# Side-chain swaps in a minibinder against a gamma carbonic anhydrase family protein

The target is a bacterial gamma carbonic anhydrase family protein.

Target sequence: MKLETGNNGSIIAYKGIYPKIHPSVFLCEGVRIIGDVEIGEDSSIWYNTVIRGDVNYIRIGKRVNVQDMTMIHVTHDTCPTILEDNVSIGHLAAIHGCTLKKGCLIGIGAKVLDGAVVGEECLVAAGAVVRENFTVPPRVLIAGVPGKIIRDLTPEEIKRVTDTTTNYMKYVSEYRKGLEDAAKM

Starting binder sequence: SPNYDKLSKETQDEFIQLVTVIGAELQKKHGGEAYNLVGAEAMRIIDEASSAEEAKKAVDEYLDSLQ

The predicted pose of the binder on its target:
Amino acid sequence: MKLETGNNGSIIAYKGIYPKIHPSVFLCEGVRIIGDVEIGEDSSIWYNTVIRGDVNYIRIGKRVNVQDMTMIHVTHDTCPTILEDNVSIGHLAAIHGCTLKKGCLIGIGAKVLDGAVVGEECLVAAGAVVRENFTVPPRVLIAGVPGKIIRDLTPEEIKRVTDTTTNYMKYVSEYRKGLEDAAKM
Amino acid sequence: SPNYDKLSKETQDEFIQLVTVIGAELQKKHGGEAYNLVGAEAMRIIDEASSAEEAKKAVDEYLDSLQ
């Protein structure tokens, strides 16, 4: 008896459009990447994350980390999702129809909604909700529900935000080493 | 990657498309880390080749061997 289990693949075409994922990208188990999605060099997609570019496109730059159980989606016709280089997205985030500018960090459980633009090197605090069409200037802290600009980031905070991408690239190297070692067994 | 960067944009795009499709099919068939292994090996072949022309040739042969 052959059990039929829906689409079991991690990378799925939609209406003939297949994702384009740079070979250096690290994909953890349980990820689902659908349709019109591009993912740039040295990015990593962590366990059980869903990236669904079905009714609009998703563009993910270089050295982006999308942490565990994050949802990335789009709105038909009006709101694609764009993550520029060096963006970090914390666990359990919802990123929908928005633009995340270079180097920003989205905290654990945060939600960024259609038409929002989060400026370069911003920190979106854990659990914050960046409302539709909110344009956030660079290097500020956004917190709360609804999210509000709290203050400028300190130089130490900006360093921590930017260091997150470097840390995740290091973690990927460690995971790849383990994968290599297991393959030799 | 110097060899990768010397490839035309068209060649880079074709390479990405091919690795994505082959890696996805192997992951779907075998599960686990198959995609990551294919991606890593493809980049290693490109990086270790003597030139961009040899990189393309070697990686095409590798990818063909997986089908």
């Amino acid at each position: 008896m052959k059990l039929e289990t829906g689409n079991n693949g991690s990378i799925i075409a939609y209406k003939g459009i297949y994702p384009k994922i740079h070979p250096s990208v690290f994909l953890c188990e349980g990820v689902r990447i659908i349709g019109d999605v591009e993912i740039g060099e040295d990015s990593s997609i962590w366990y059980n994350t869903v990236i669904r570019g079905d009714v609009n496109y998703i563009r993910i730059g270089k050295r982006v980390n999308v942490q565990d159980m994050t949802m990335i989606h789009v709105t038909h016709d009006t709101c694609p999702t764009i993550l520029e280089d060096n963006v970090s997205i914390g666990h359990l985030a919802a990123i929908h129809g928005c633009t995340l500018k270079k180097g920003c960090l989205i905290g654990i459980g945060a939600k960024v909604l259609d038409g929002a633009v989060v400026g370069e090197e911003c920190l979106v605090a854990a659990g914050a909700v960046v409302r539709e069409n909110f344009t956030v200037p660079p290097r500020v802290l956004i917190a709360g529900v609804p999210g509000k600009i709290i203050r400028d980031l300190t130089p130490e905070e900006i360093k921590r935000v930017t260091d997150t991408t470097t840390n995740y690239m290091k973690y990927v190297s460690e995971y790849r080493k383990g994968l290599e070692d297991a393959a030799k067994m | 990657s110097p060899n990768y960067d010397k490839l035309s944009k068209e060649t880079q795009d074709e390479f990405i498309q091919l690795v994505t499709v082959i890696g996805a099919e192997l992951q779907k068939k075998h599960g686990g880390e198959a995609y990551n292994l294919v991606g890593a090996e493809a980049m290693r072949i490109i990086d270790e080749a003597s030139s961009a022309e040899e990189a393309k040739k070697a990686v095409d042969e590798y990818l063909d061997s997986l089908q």

All structures and binding effects here are computed predictions, not experimental measurements.

## 1. p.Ile16Met and p.Leu37Phe

In the starting binder, the first baseline, Ile16 rests against target Lys20, Ile21 and His22, while binder Leu37 meets target Leu179. What happens with methionine and phenylalanine in their places?

Prediction: The modelled interaction gets weaker, so the baseline stays. Met16 keeps the same partners, but Phe37 leaves Leu179 and only grazes target Glu180. Binder Phe15, Thr20 and Ala24 also lose contacts. Looser packing is a plausible cause, though neither swap is isolated.

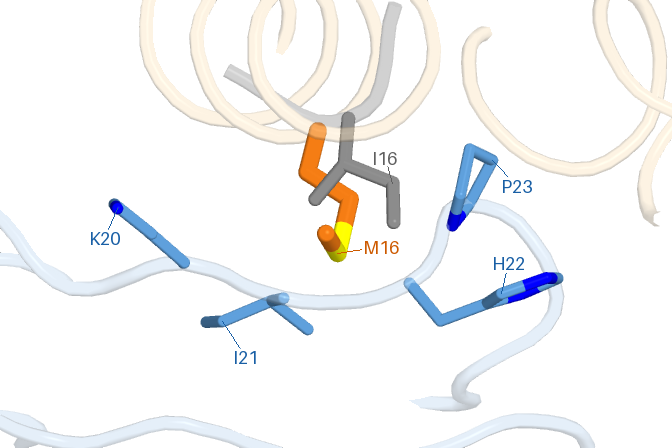
Binder p.Ile16Met, with the old side chain gray, the new one orange, and target Lys20, Ile21, His22 and Pro23 blue. These views use one predicted model apiece and draw its polar contacts as dashes; the text counts only contacts that most of the models share.

## 2. p.Glu33Tyr

Binder loop residue Glu33 touches target Leu179 and lies near the similarly charged target Glu29. How does an uncharged tyrosine fare?

Prediction: Predicted affinity is lower, and the swap is dropped. Tyr33 still touches Leu179, but binder Thr20 and Lys28 lose packing, which may outweigh any relief from charge repulsion.

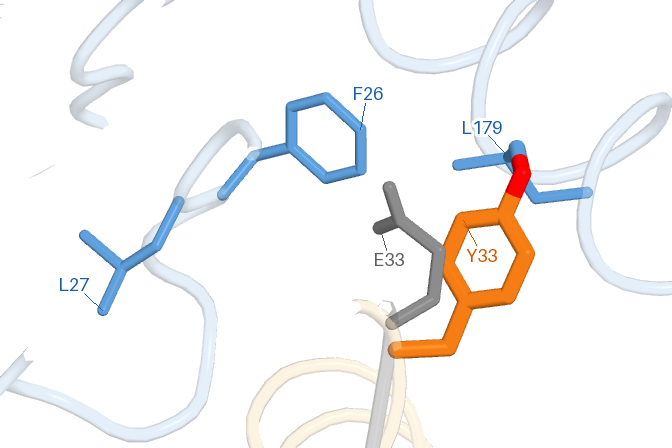
Binder p.Glu33Tyr with target Phe26, Leu27 and Leu179.

## 3. p.Tyr35Trp

Tyr35, in binder helix 3, lies against target Ile11, Ile21 and Leu27 and hydrogen-bonds to the Ile21 backbone. What does tryptophan do here?

Prediction: Predicted affinity rises, and this variant becomes the baseline. Trp35 keeps those hydrophobic partners and bonds instead to the backbone of target Val25. Its broader ring probably covers the nonpolar patch better while still donating a hydrogen bond, despite some lost packing along binder helix 2.

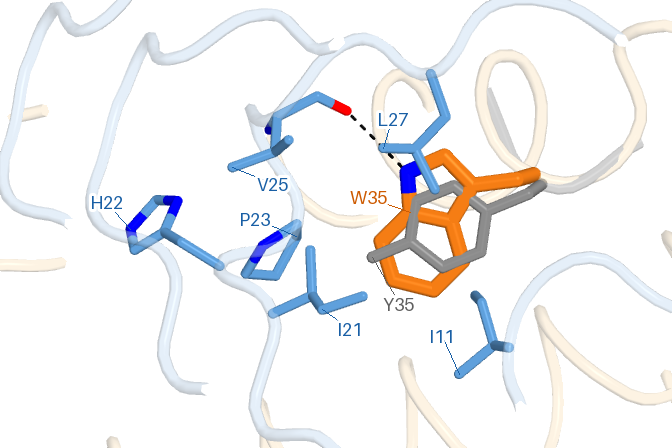
Binder p.Tyr35Trp with target residues including Ile11, Ile21, Val25 and Leu27.

## 4. p.Ile16Phe

Ile16, in binder helix 2, now contacts target Lys20 and Ile21. What follows from a swap to phenylalanine?

Prediction: The modelled interaction gets much weaker, and the baseline stands. The binder cannot be placed reliably, so its new contacts are unknown. A rigid ring may be too bulky for this site.

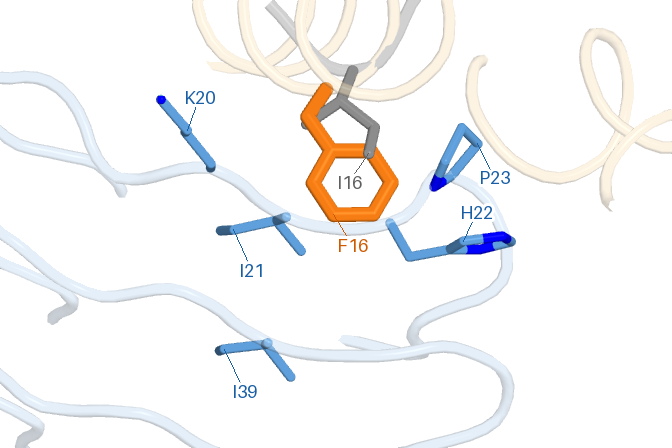
Binder p.Ile16Phe with target Lys20, Ile21, His22, Pro23 and Ile39.

## 5. p.Ile16Tyr

What if the same binder isoleucine, lying against target Lys20 and Ile21, becomes tyrosine?

Prediction: Predicted affinity falls sharply, so Ile16 stays. Again no trustworthy arrangement emerges, suggesting that the ring fits poorly with or without a hydroxyl.

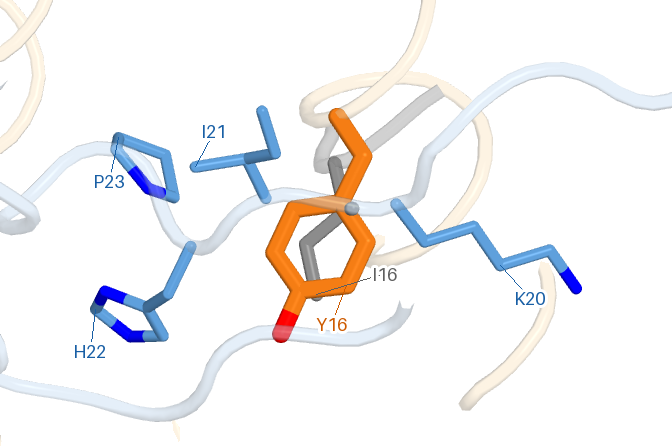
Binder p.Ile16Tyr with target Lys20, Ile21, His22 and Pro23.

## 6. p.Gly32Arg

Binder loop residue Gly32 hydrogen-bonds through its backbone to target Glu29. What is the effect of placing arginine beside this acidic residue?

Prediction: Predicted affinity is far lower, and the swap is discarded. The binder's position is too uncertain for contacts to explain why. The loop may need a backbone shape that glycine adopts more easily.

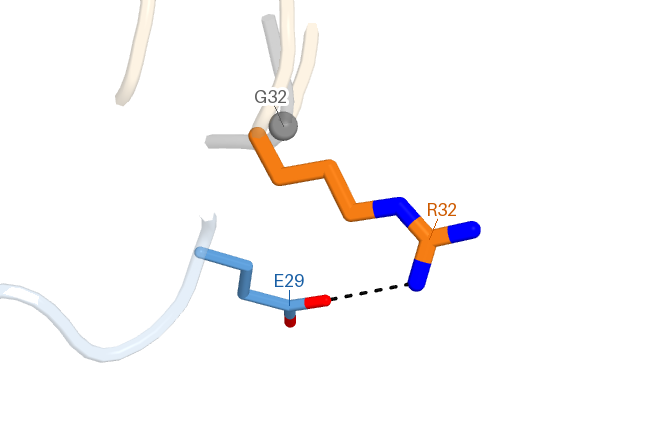
Binder p.Gly32Arg with target Glu29.

## 7. p.Gln17Arg

Gln17, in binder helix 2, has no consistent contact with the target. Does arginine change anything?

Prediction: The modelled interaction gets stronger, and Arg17 joins Trp35 in the baseline. It has no consistent partner either, but binder Ile16 regains target His22 and binder Thr20 now touches target Lys20. The benefit therefore seems indirect, perhaps through how the helix sits.

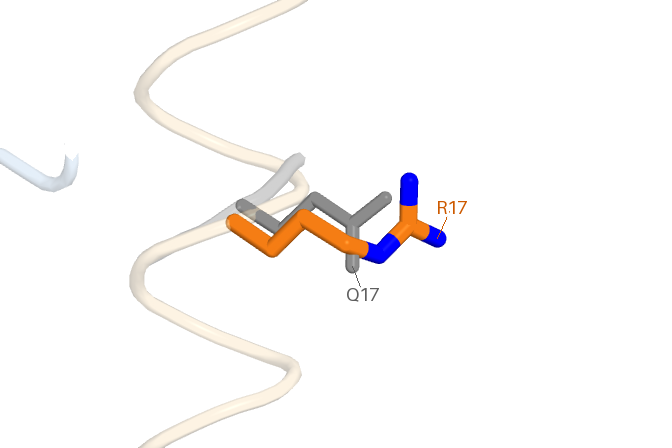
Binder p.Gln17Arg, with no target residue close enough to draw.

## 8. p.Lys6Glu and p.Leu18Arg

Neither Lys6 in binder helix 1 nor Leu18 in helix 2 keeps contact with the target. How does a variant with glutamate and arginine there compare?

Prediction: Predicted affinity is higher, and both swaps enter the baseline. Neither new residue engages the target consistently, so contacts do not explain the gain, and neither swap can take the credit alone.

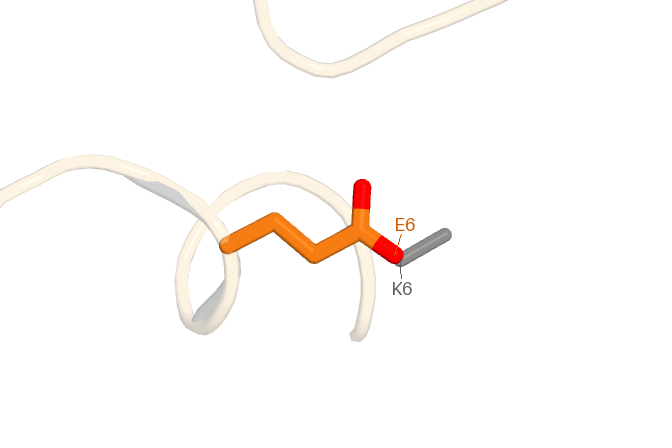
Binder p.Lys6Glu, with no target residue near enough to show.

## 9. p.Lys28Arg

Lys28, in binder helix 2, leans on target Asn8 and Gly9. What happens when arginine supplies the positive charge?

Prediction: Predicted affinity is essentially unchanged, and the baseline keeps lysine. Arg28 touches the same residues. A hydrogen bond from binder Glu25 to target Tyr18 disappears, suggesting that it contributes little.

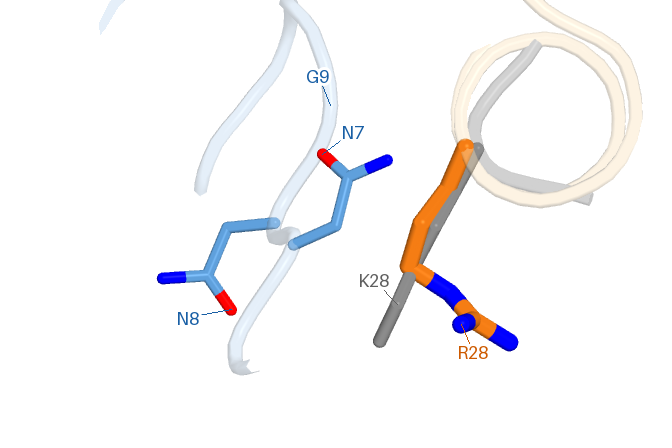
Binder p.Lys28Arg with target Asn7, Asn8 and Gly9.

## 10. p.Tyr4Ser and p.Ile16Thr

Tyr4, in binder helix 1, touches target His22, and binder Ile16 touches target Lys20, Ile21 and His22. How do smaller, polar replacements fare?

Prediction: Predicted affinity falls steeply, and neither swap is kept. Ser4 makes no lasting contact, while Thr16 holds only Lys20 and Ile21. Losing cover over His22 from both positions is a likely cause, though each swap's share is unknown.

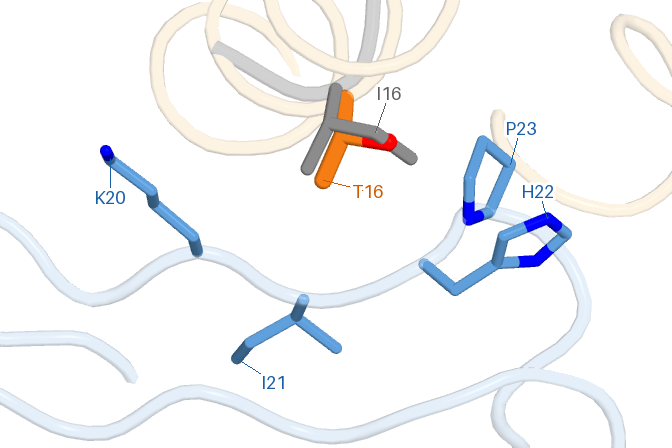
Binder p.Ile16Thr with target Lys20, Ile21, His22 and Pro23.

## 11. p.Thr20Arg and p.Leu37Val

Thr20, in binder helix 2, touches target Lys20 and hydrogen-bonds to the target Ile21 backbone. Leu37, in binder helix 3, meets target Leu179. What comes of lengthening the first and shortening the second?

Prediction: The modelled interaction gets far weaker, leaving the baseline in place. Arg20 loses the hydrogen bond and lies against target Ile11 and Tyr18, while Val37 loses Leu179. Contacts shift elsewhere, bringing binder Lys9 near the similarly charged target Lys20. Either swap, or both, may have unseated the binder.

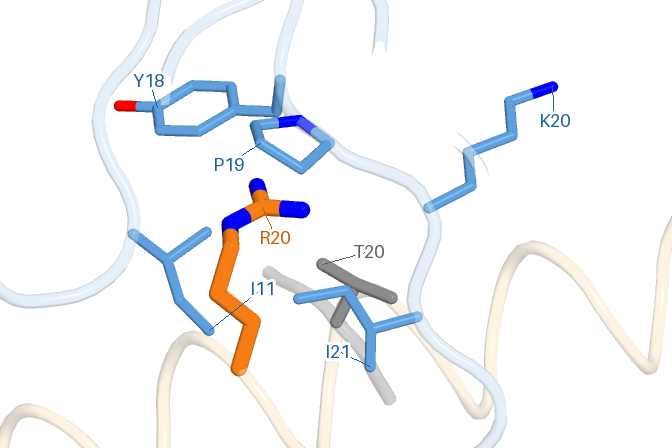
Binder p.Thr20Arg with target Ile11, Tyr18, Pro19, Lys20 and Ile21.

## 12. p.Lys28Arg and p.Glu33Leu

Binder Lys28 contacts target Asn8 and Gly9, and binder Glu33 contacts target Leu179. What results from pairing arginine at 28 with leucine at 33?

Prediction: This variant has lower predicted affinity and is set aside. Arg28 keeps only Gly9, and Leu33 still meets Leu179. Since p.Lys28Arg alone made little difference, the leucine or the combination is probably responsible.

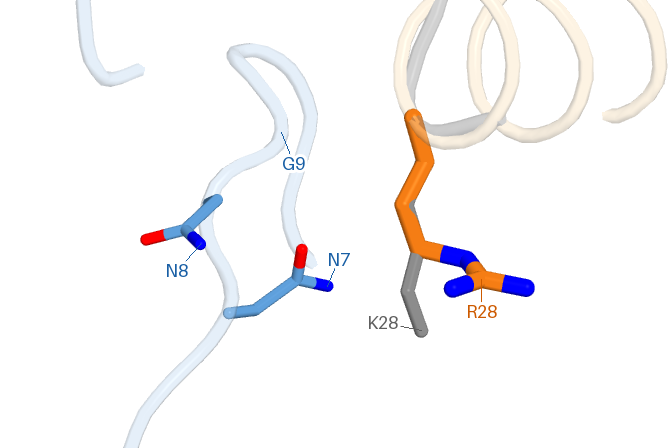
Binder p.Lys28Arg beside target Asn7, Asn8 and Gly9.

## 13. p.Glu25His and p.Glu33Gln

Glu25, in binder helix 2, hydrogen-bonds to target Tyr18, while binder Glu33 touches target Leu179. What if they become histidine and glutamine?

Prediction: The modelled interaction holds about steady, and the baseline is retained. His25 merely brushes Tyr18, Gln33 keeps Leu179, and the binder Gly32 backbone bonds to target Glu29. Neither negative charge appears essential, although opposing effects could cancel.

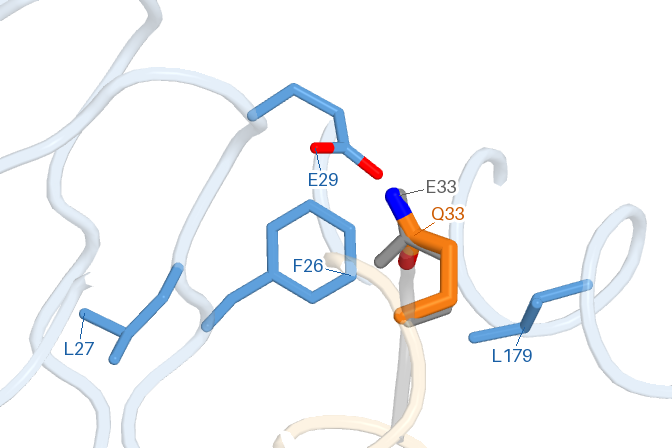
Binder p.Glu33Gln with target Phe26, Leu27, Glu29 and Leu179.

## 14. p.Glu33Tyr

Binder Glu33 still rests on target Leu179. How does tyrosine fare in the current baseline?

Prediction: Predicted affinity falls, as in variant 2, so glutamate stays. Tyr33 touches Leu179 and nothing else changes, leaving the loss unexplained by contacts. Together, the swaps here suggest that a flexible polar side chain suits this loop better than an aromatic or hydrophobic one.

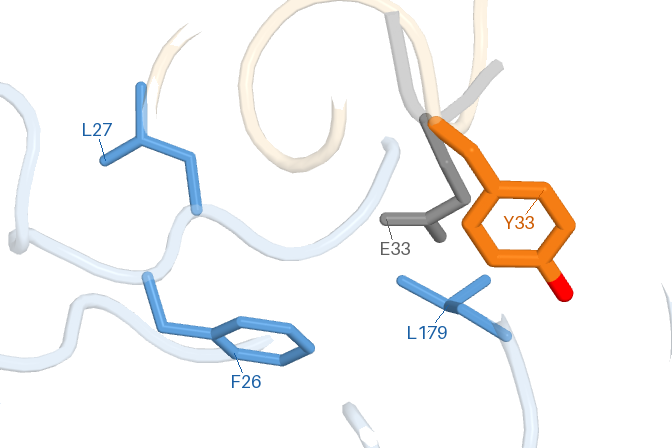
Binder p.Glu33Tyr beside target Phe26, Leu27 and Leu179.

## 15. p.Tyr4His

Binder Tyr4 lies against target His22. What does histidine's smaller ring do?

Prediction: The modelled interaction gets weaker, and tyrosine is kept. His4 touches His22 and adds a hydrogen bond to it, while binder Glu25 loses its bond to target Tyr18. Tyrosine's larger surface may matter more than the added bond, which would also fit the serine variant.

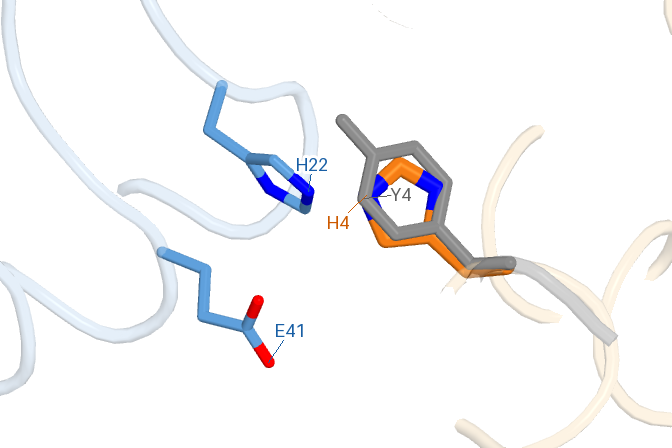
Binder p.Tyr4His with target His22 and Glu41.

## What this target wants from a binder

The best design carries p.Lys6Glu, p.Gln17Arg, p.Leu18Arg and p.Tyr35Trp. Its predicted affinity is far higher than the starting binder's, and its interface is modelled with confidence.

Final binder sequence: SPNYDELSKETQDEFIRRVTVIGAELQKKHGGEAWNLVGAEAMRIIDEASSAEEAKKAVDEYLDSLQ

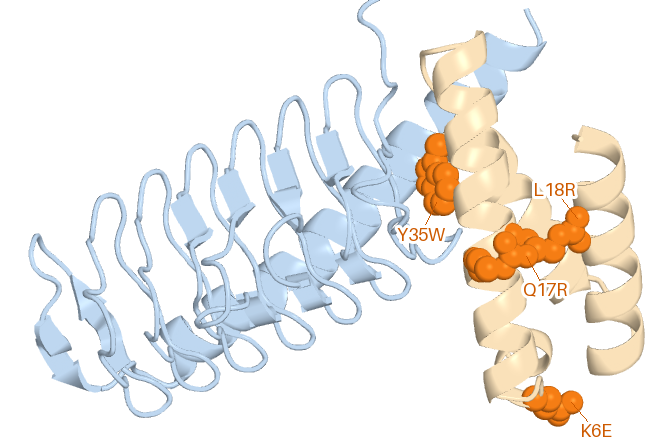
The final complex, with the target pale blue, the binder pale orange and the side chains that differ from the start as orange spheres.

The predictions favor a binder that combines nonpolar packing with hydrogen bonds to the backbone of the target's N-terminal loops. Tryptophan at binder position 35 does both, covering target Ile11, Ile21, Pro23 and Leu27 and bonding to Val25. Polar binder residues Thr20, Gln27 and Asn36 bond to the target backbone at Ile21, Ser10 and Leu27, respectively.

Around target His22 and Pro23, the predictions favor a branched hydrophobic isoleucine at binder position 16 and tyrosine at 4, alongside the untested Phe15, Val19 and Met43. They also favor glycine at 32, a flexible polar residue at 33 and, less certainly, leucine at 37 against target Leu179. Away from direct contact, binder Arg17 and the Glu6 and Arg18 pair are preferred.

The predictions argue against phenylalanine or tyrosine at binder position 16, arginine at 32, histidine at 4, and tyrosine or probably leucine at 33. Paired swaps also suggest caution about shrinking positions 4 and 16 or replacing Thr20 and Leu37.